Engineer: The target is an SRPBCC domain-containing protein from an Anaerolineales bacterium: MATVDEIRREIELPHRPDRVWQAITDPTQVAQWFGDHVSYELTPGAPMHMAWDQFGEVSGRIEVVEPTSRFAFRWRATGVPESEPMTARNSTLVTYYLDAIPAGTRLIVSETGFATLPEALRIAALRENNHGWDVELAEFLAYLKGGPA

The starting nanobody, numbered sequentially along its chain, is: QVQLVESGGGPVEAGGSLRLSCAASGRNLSNLTMAWFRQAPGKEREFLSVLVWIDDRTSIADSVKGRFTMSRDPAKITVYLQMNGLKPEDTAVYYCAADSRASYKGVSSPSRYDDWGQGTQVTVSS

Modelled complex:
Amino acid sequence: MATVDEIRREIELPHRPDRVWQAITDPTQVAQWFGDHVSYELTPGAPMHMAWDQFGEVSGRIEVVEPTSRFAFRWRATGVPESEPMTARNSTLVTYYLDAIPAGTRLIVSETGFATLPEALRIAALRENNHGWDVELAEFLAYLKGGPA
Amino acid sequence: QVQLVESGGGPVEAGGSLRLSCAASGRNLSNLTMAWFRQAPGKEREFLSVLVWIDDRTSIADSVKGRFTMSRDPAKITVYLQMNGLKPEDTAVYYCAADSRASYKGVSSPSRYDDWGQGTQVTVSS
Repeated sequence: MATVDEIRREIELPHRPDRVWQAITDPTQVAQWFGDHVSYELTPGAPMHMAWDQFGEVSGRIEVVEPTSRFAFRWRATGVPESEPMTARNSTLVTYYLDAIPAGTRLIVSETGFATLPEALRIAALRENNHGWDVELAEFLAYLKGGPA
Repeated sequence: QVQLVESGGGPVEAGGSLRLSCAASGRNLSNLTMAWFRQAPGKEREFLSVLVWIDDRTSIADSVKGRFTMSRDPAKITVYLQMNGLKPEDTAVYYCAADSRASYKGVSSPSRYDDWGQGTQVTVSS
């Protein structure tokens, strides 16, 4: 019926929302689970850059910073070079939603905008990013438990 | 724990080819990050390549790109290092390493990997 537009993961964490917020937004902490190098100011509109020493790099822009509630950034899809201006046709939006729950925090990771990608780019990005989120969220859980993997 | 057994080393003439194998066994084999390293006498272990099992993504170190490739056989839970155009400078003990968690981060560092094979000697004659 509809072209796939979203990758979504939901996890419940035995950590306070402010702890989870810092782990997903502070570039120093993000670099402990989501890349080898992470660079941005935590301000809407700021440019963003992330790199994995052996698996490439990506650039984008911070979109939403609502402390302990919602963090979002837009980044270029897999295979789109940094030299190409970012548009809805070559990028997707990652949004983290945080909710306080009695046991800690509910975290939802949502990446949207795949339906606006050209078909070949969409298929590659969906395949790669589905696996990528599984890998990165496992690293995130390990980071929160006691430190770097 | 993951147990790793390398094979396929040996003597080879410069310009020749070898294929190394590393068979993995044990528990939690579905999410491996597997890597090849080498160590020449008196030198530190050098990263050569990595494969992330869950999505079959690979990376090859710049120093051997174009000559070495990494692949896998899922049925045998085995990774391979195909080495072409071998040079005397490639002489080393070659090690297979694994981490039972999938990861794209820090994969070129030996300290990332919990499990190591015993190594297989490759000797390239001039």

Analyst: All structures and outcomes here come from computation, not experiment.

Engineer: Is there any binding benefit from I54L, R101P and Y104F?

Analyst: None; they are a large predicted liability. No reliable pose emerges. Binder Y104 originally lies against target W52, F55, G132 and V135, while binder I54 and R101 only graze the surface. Losing the tyrosine hydroxyl or constraining CDR3 with proline could be responsible.

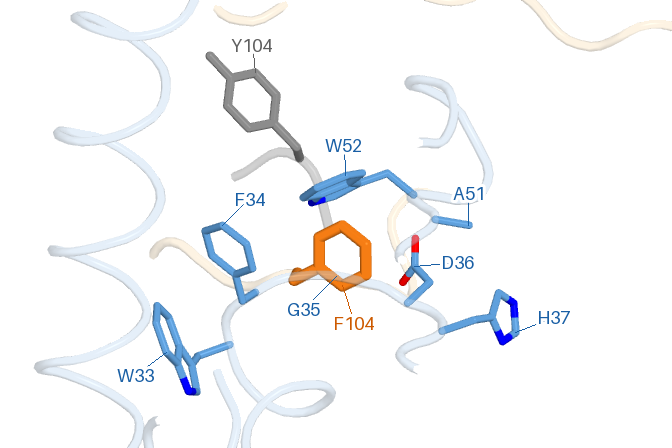
Y104F is overlaid on the parent pose near target G35, D36 and W52, with the old side chain gray, the new orange and target residues blue. Dashes in these pictures mark polar contacts in a single prediction; the discussion ignores those that don't recur across predictions.

Engineer: Do D56N, T58S and G106S undermine what the parent sequence does well?

Analyst: No, they are predicted to build on it, and this becomes the parent sequence. Binder S106 keeps glycine's backbone hydrogen bond to target D36 and adds one through its hydroxyl. That plausibly explains the gain, since binder positions 56 and 58 hardly engage the target, though no substitution is isolated. Binder S59 loses its packing against target F55.

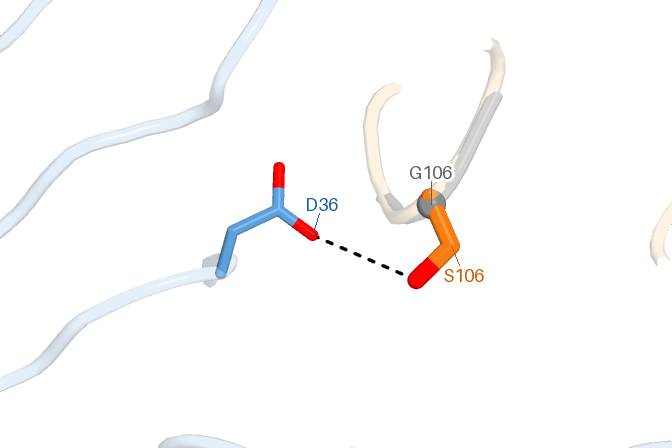
G106S is shown beside target D36.

Engineer: Should I54H, A102W and R112H keep, gain or lose binding?

Analyst: They are likely to lose much of it, leaving no dependable pose. Tryptophan may be too bulky where binder A102 meets target V135, and the shorter, mostly neutral histidine is a poor replacement in binder R112's salt bridge to target E139.

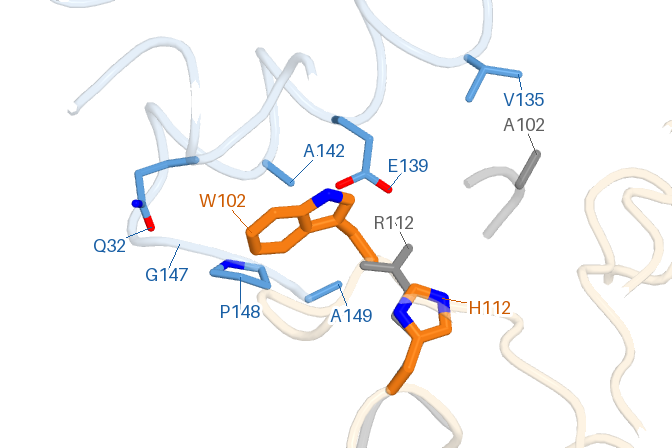
A102W and R112H are overlaid on the parent pose near target V135, E139 and A142.

Engineer: Does binding benefit from V50W, R101A and Y104V?

Analyst: No, the predicted cost is large, and the binder's placement becomes uncertain. Binder V50 and Y104 both touch target F55 in the parent. Tryptophan may crowd that ring, while valine probably cannot cover the patch that tyrosine spans.

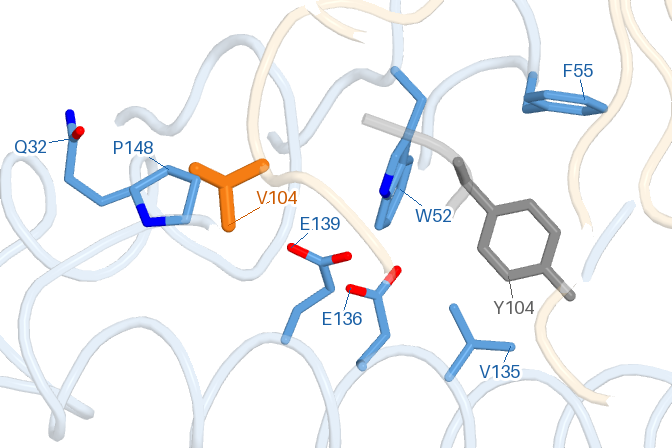
Y104V is overlaid on the parent pose near target W52, F55 and V135.

Engineer: Do D55R, A102T and Y104R undermine the parent sequence?

Analyst: Yes, severely in the prediction, with no trustworthy pose. The charge reverses where binder D55 meets target H131, and a branched side chain arrives beside target V135. Arginine at binder 104 also brings charge to a largely nonpolar patch, a plausible mismatch.

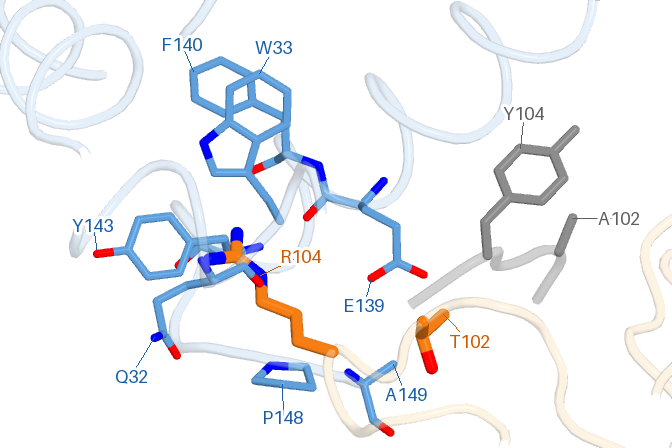
Y104R and A102T are overlaid on the parent pose near target W33, E139 and Y143.

Engineer: What is expected of binding with R57Y, A102P and K105I?

Analyst: A large loss is likely, and no pose is reliable. In the parent, binder K105 hydrogen-bonds to the backbone of target A31 and G35 and forms a salt bridge with target D36. Isoleucine's side chain can do neither, although the changes beside target F55 and V135 could also contribute.

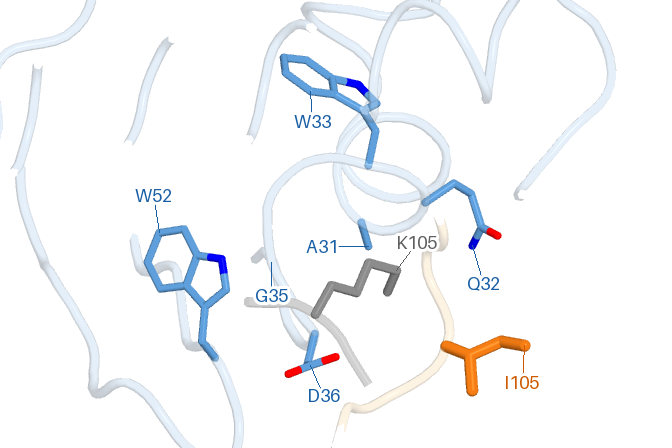
K105I is overlaid on the parent pose near target A31, G35 and D36.

Engineer: Any binding benefit from D99L and A102P?

Analyst: Yes, a predicted benefit, and both join the parent sequence. Binder P102 keeps alanine's contact with target V135 and also reaches A138 on that helix. Binder R101, S103 and S59 gain packing against target A142, E139 and F55 respectively, while binder K105 loses packing against target G35. Proline may steady CDR3, but binder L99, without a lasting target contact, could also shape the loop. Proline's presence here suggests that the previous round's loss owes more to R57Y or K105I.

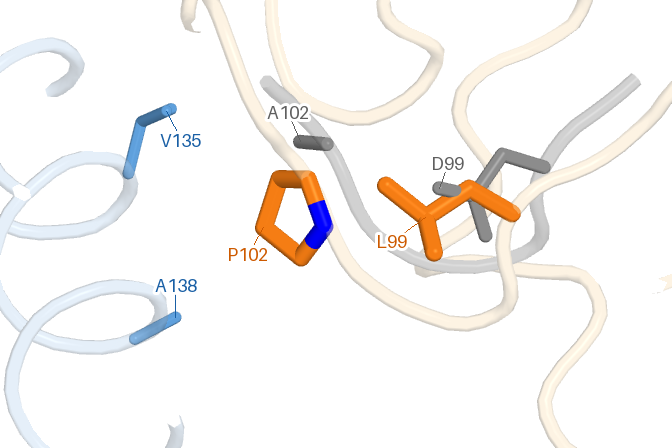
A102P and D99L are shown with target V135 and A138.

Engineer: Do S58P, S103T and Y104V undercut this parent sequence?

Analyst: Yes, predicted binding falls sharply, with no credible pose. Valine again removes the ring facing target W52 and F55. Threonine may disturb binder S103's hydrogen bond to target E139, and proline may distort CDR2.

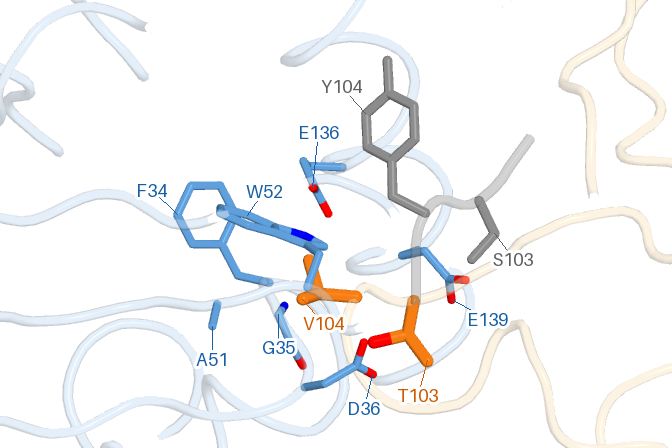
Y104V and S103T are overlaid on the parent pose near target W52, E136 and E139.

Engineer: Would D55P, S58K and Y104R keep, gain or lose binding?

Analyst: They are expected to lose heavily. The binder cannot be placed reliably, as in every round so far that replaces its Y104. That suggests the tyrosine matters, though proline beside target H131 and the added lysine may share the blame.

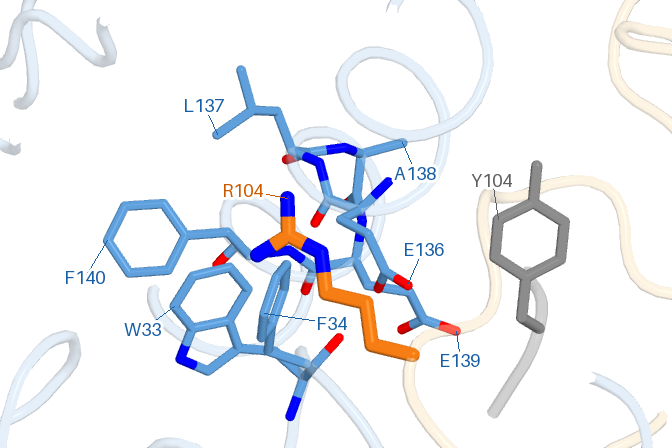
Y104R is overlaid on the parent pose near target W33, E136 and E139.

Engineer: Is anything gained from V52P, S100E and S106G?

Analyst: No, they are a large predicted liability. Binder P52 still touches target F55 and binder E100 has no stable partner, but glycine gives up the hydroxyl bond to target D36. The pose shifts, and binder D55, R57 and R101 lose packing against target H131, F55 and A142 respectively. Proline may be reshaping CDR2.

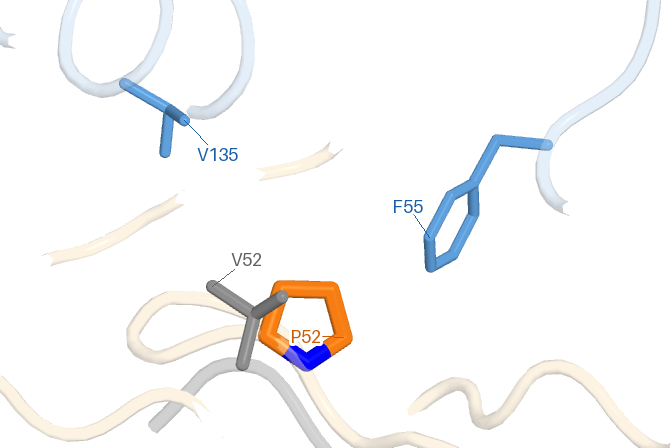
V52P is shown with target F55 and V135.

Engineer: Do D55S, R101G and P110E undermine the existing interface?

Analyst: Yes, modelled binding is far worse. Binder S55 still meets target H131, and binder position 110 stays unengaged. Glycine removes binder R101's salt bridge to target E139 and its packing against target A142. Binder S103 and Y104 also lose packing against target E139 and G132 respectively, perhaps because CDR3 loosens.

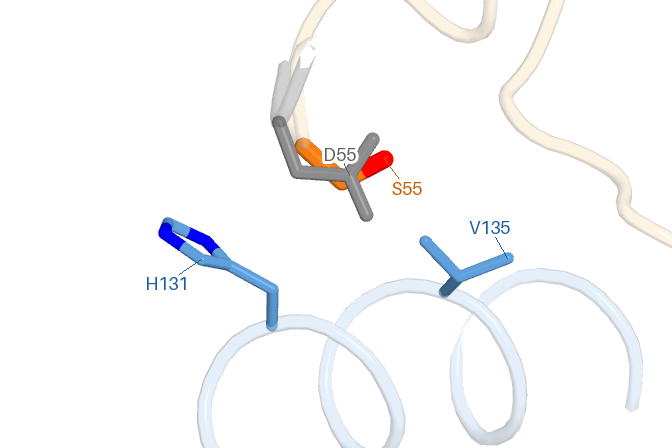
D55S is shown with target H131 and V135.

Engineer: Should binding hold, rise or fall with S30G and L32I?

Analyst: It is likely to hold about level, and the parent sequence stays unchanged. Neither CDR1 position makes a lasting target contact before or after, which may explain the tolerance.

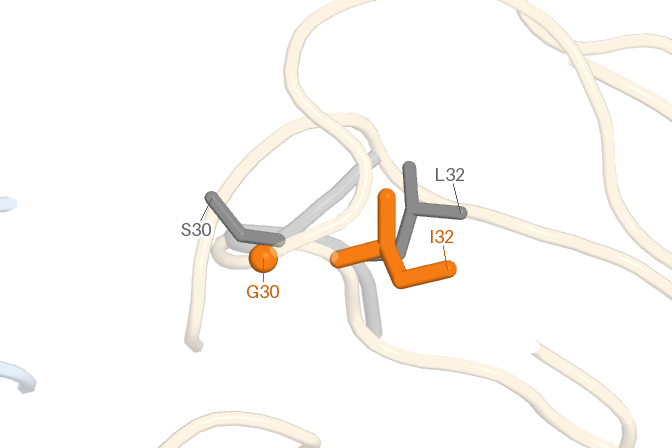
S30G and L32I are shown with no target residue close enough to draw.

Engineer: Any benefit from S103R, K105R and R112F?

Analyst: None; predicted binding is worse. Binder R103 and R105 form salt bridges with target E139, while F112 loses that link. Binder R105 hydrogen-bonds to the backbone of target Q32 but gives up lysine's bonds to target A31, G35 and D36. Binder S59 also loses a hydrogen bond to target Q54. New contacts, including backbone bonds from binder V107 and S108 to target D53, apparently do not compensate.

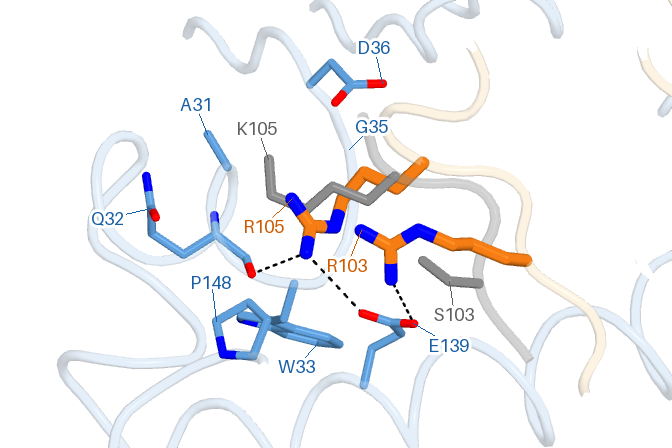
K105R and S103R are shown with target Q32, D36 and E139.

Engineer: Do S58F and S106K undermine the parent sequence?

Analyst: Yes, by a wide predicted margin. Binder F58 only brushes target F55, as serine does. Binder K106 retains the backbone bond to target D36 but loses the hydroxyl bond and forms no salt bridge. CDR3 packing against target A138, E139 and A142 also recedes, so a small side chain may fit here better than a long, positive one.

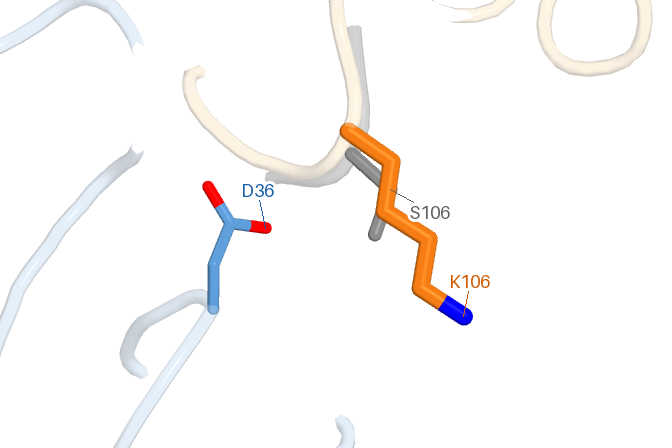
S106K is shown beside target D36.

Engineer: Are K105Q and R112N expected to keep, gain or lose binding?

Analyst: A large loss is likely, with no dependable pose. Neutral amides cannot reproduce the salt bridges from binder K105 to target D36 and from binder R112 to target E139. Either loss, or both, may be responsible.

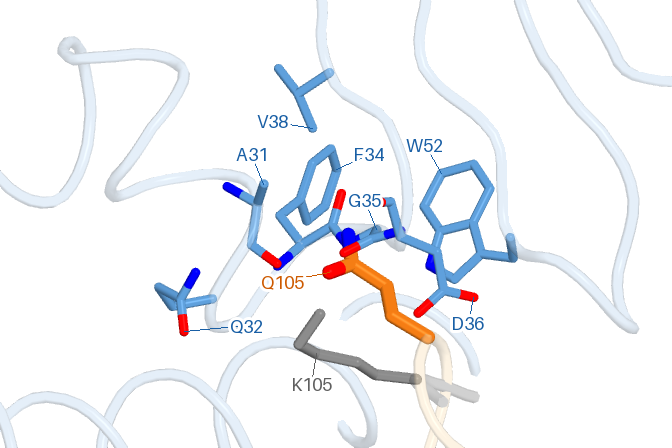
K105Q is overlaid on the parent pose near target A31, G35 and D36.

Engineer: Does binding benefit from P102K and V107Y?

Analyst: No, they carry a large predicted penalty, and the pose is uncertain. In the parent, binder P102 rests against target V135 and A138, and binder V107 against target Q54 and F55. Larger side chains may overfill either site.

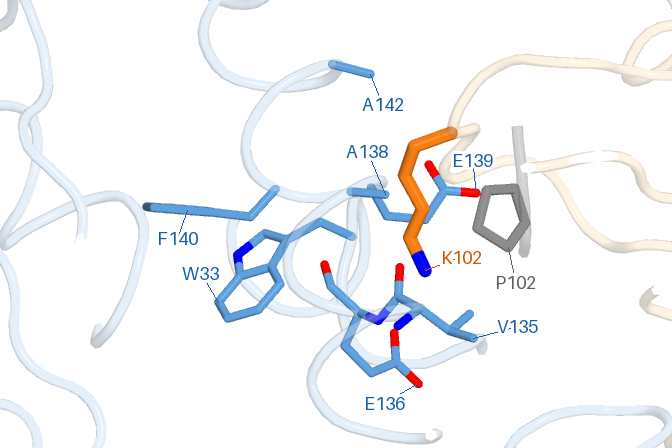
P102K is overlaid on the parent pose near target V135, A138 and E139.

Engineer: Which design is best overall?

Analyst: The one carrying D56N, T58S, D99L, A102P and G106S, with a confidently modelled interface and far better predicted binding than the start: QVQLVESGGGPVEAGGSLRLSCAASGRNLSNLTMAWFRQAPGKEREFLSVLVWIDNRSSIADSVKGRFTMSRDPAKITVYLQMNGLKPEDTAVYYCAALSRPSYKSVSSPSRYDDWGQGTQVTVSS

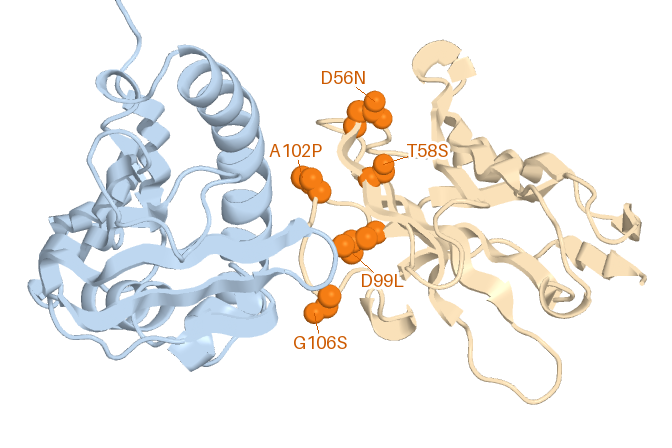
The final complex shows the target in pale blue and the binder in pale orange, with side chains that differ from the start as orange spheres.

Engineer: What does this target want from a binder?

Analyst: The predictions favor a CDR3-led interface, though grouped substitutions leave individual roles inferred. Binder Y104 covers target W52, F55 and V135, while compact binder V50, V52 and V107 surround target F55, and binder S59 hydrogen-bonds to target Q54. Binder P102, accompanied by L99, suits the helix at target V135 and A138.

The acidic target residues favor particular partners: D36 takes the charge of binder K105 and the small hydroxyl side chain of S106, while target E139 takes binder R101, S103 and R112. The predictions argue against replacing the tyrosine, removing those positive charges, enlarging the compact contact residues or putting proline at binder positions 52, 55 or 58.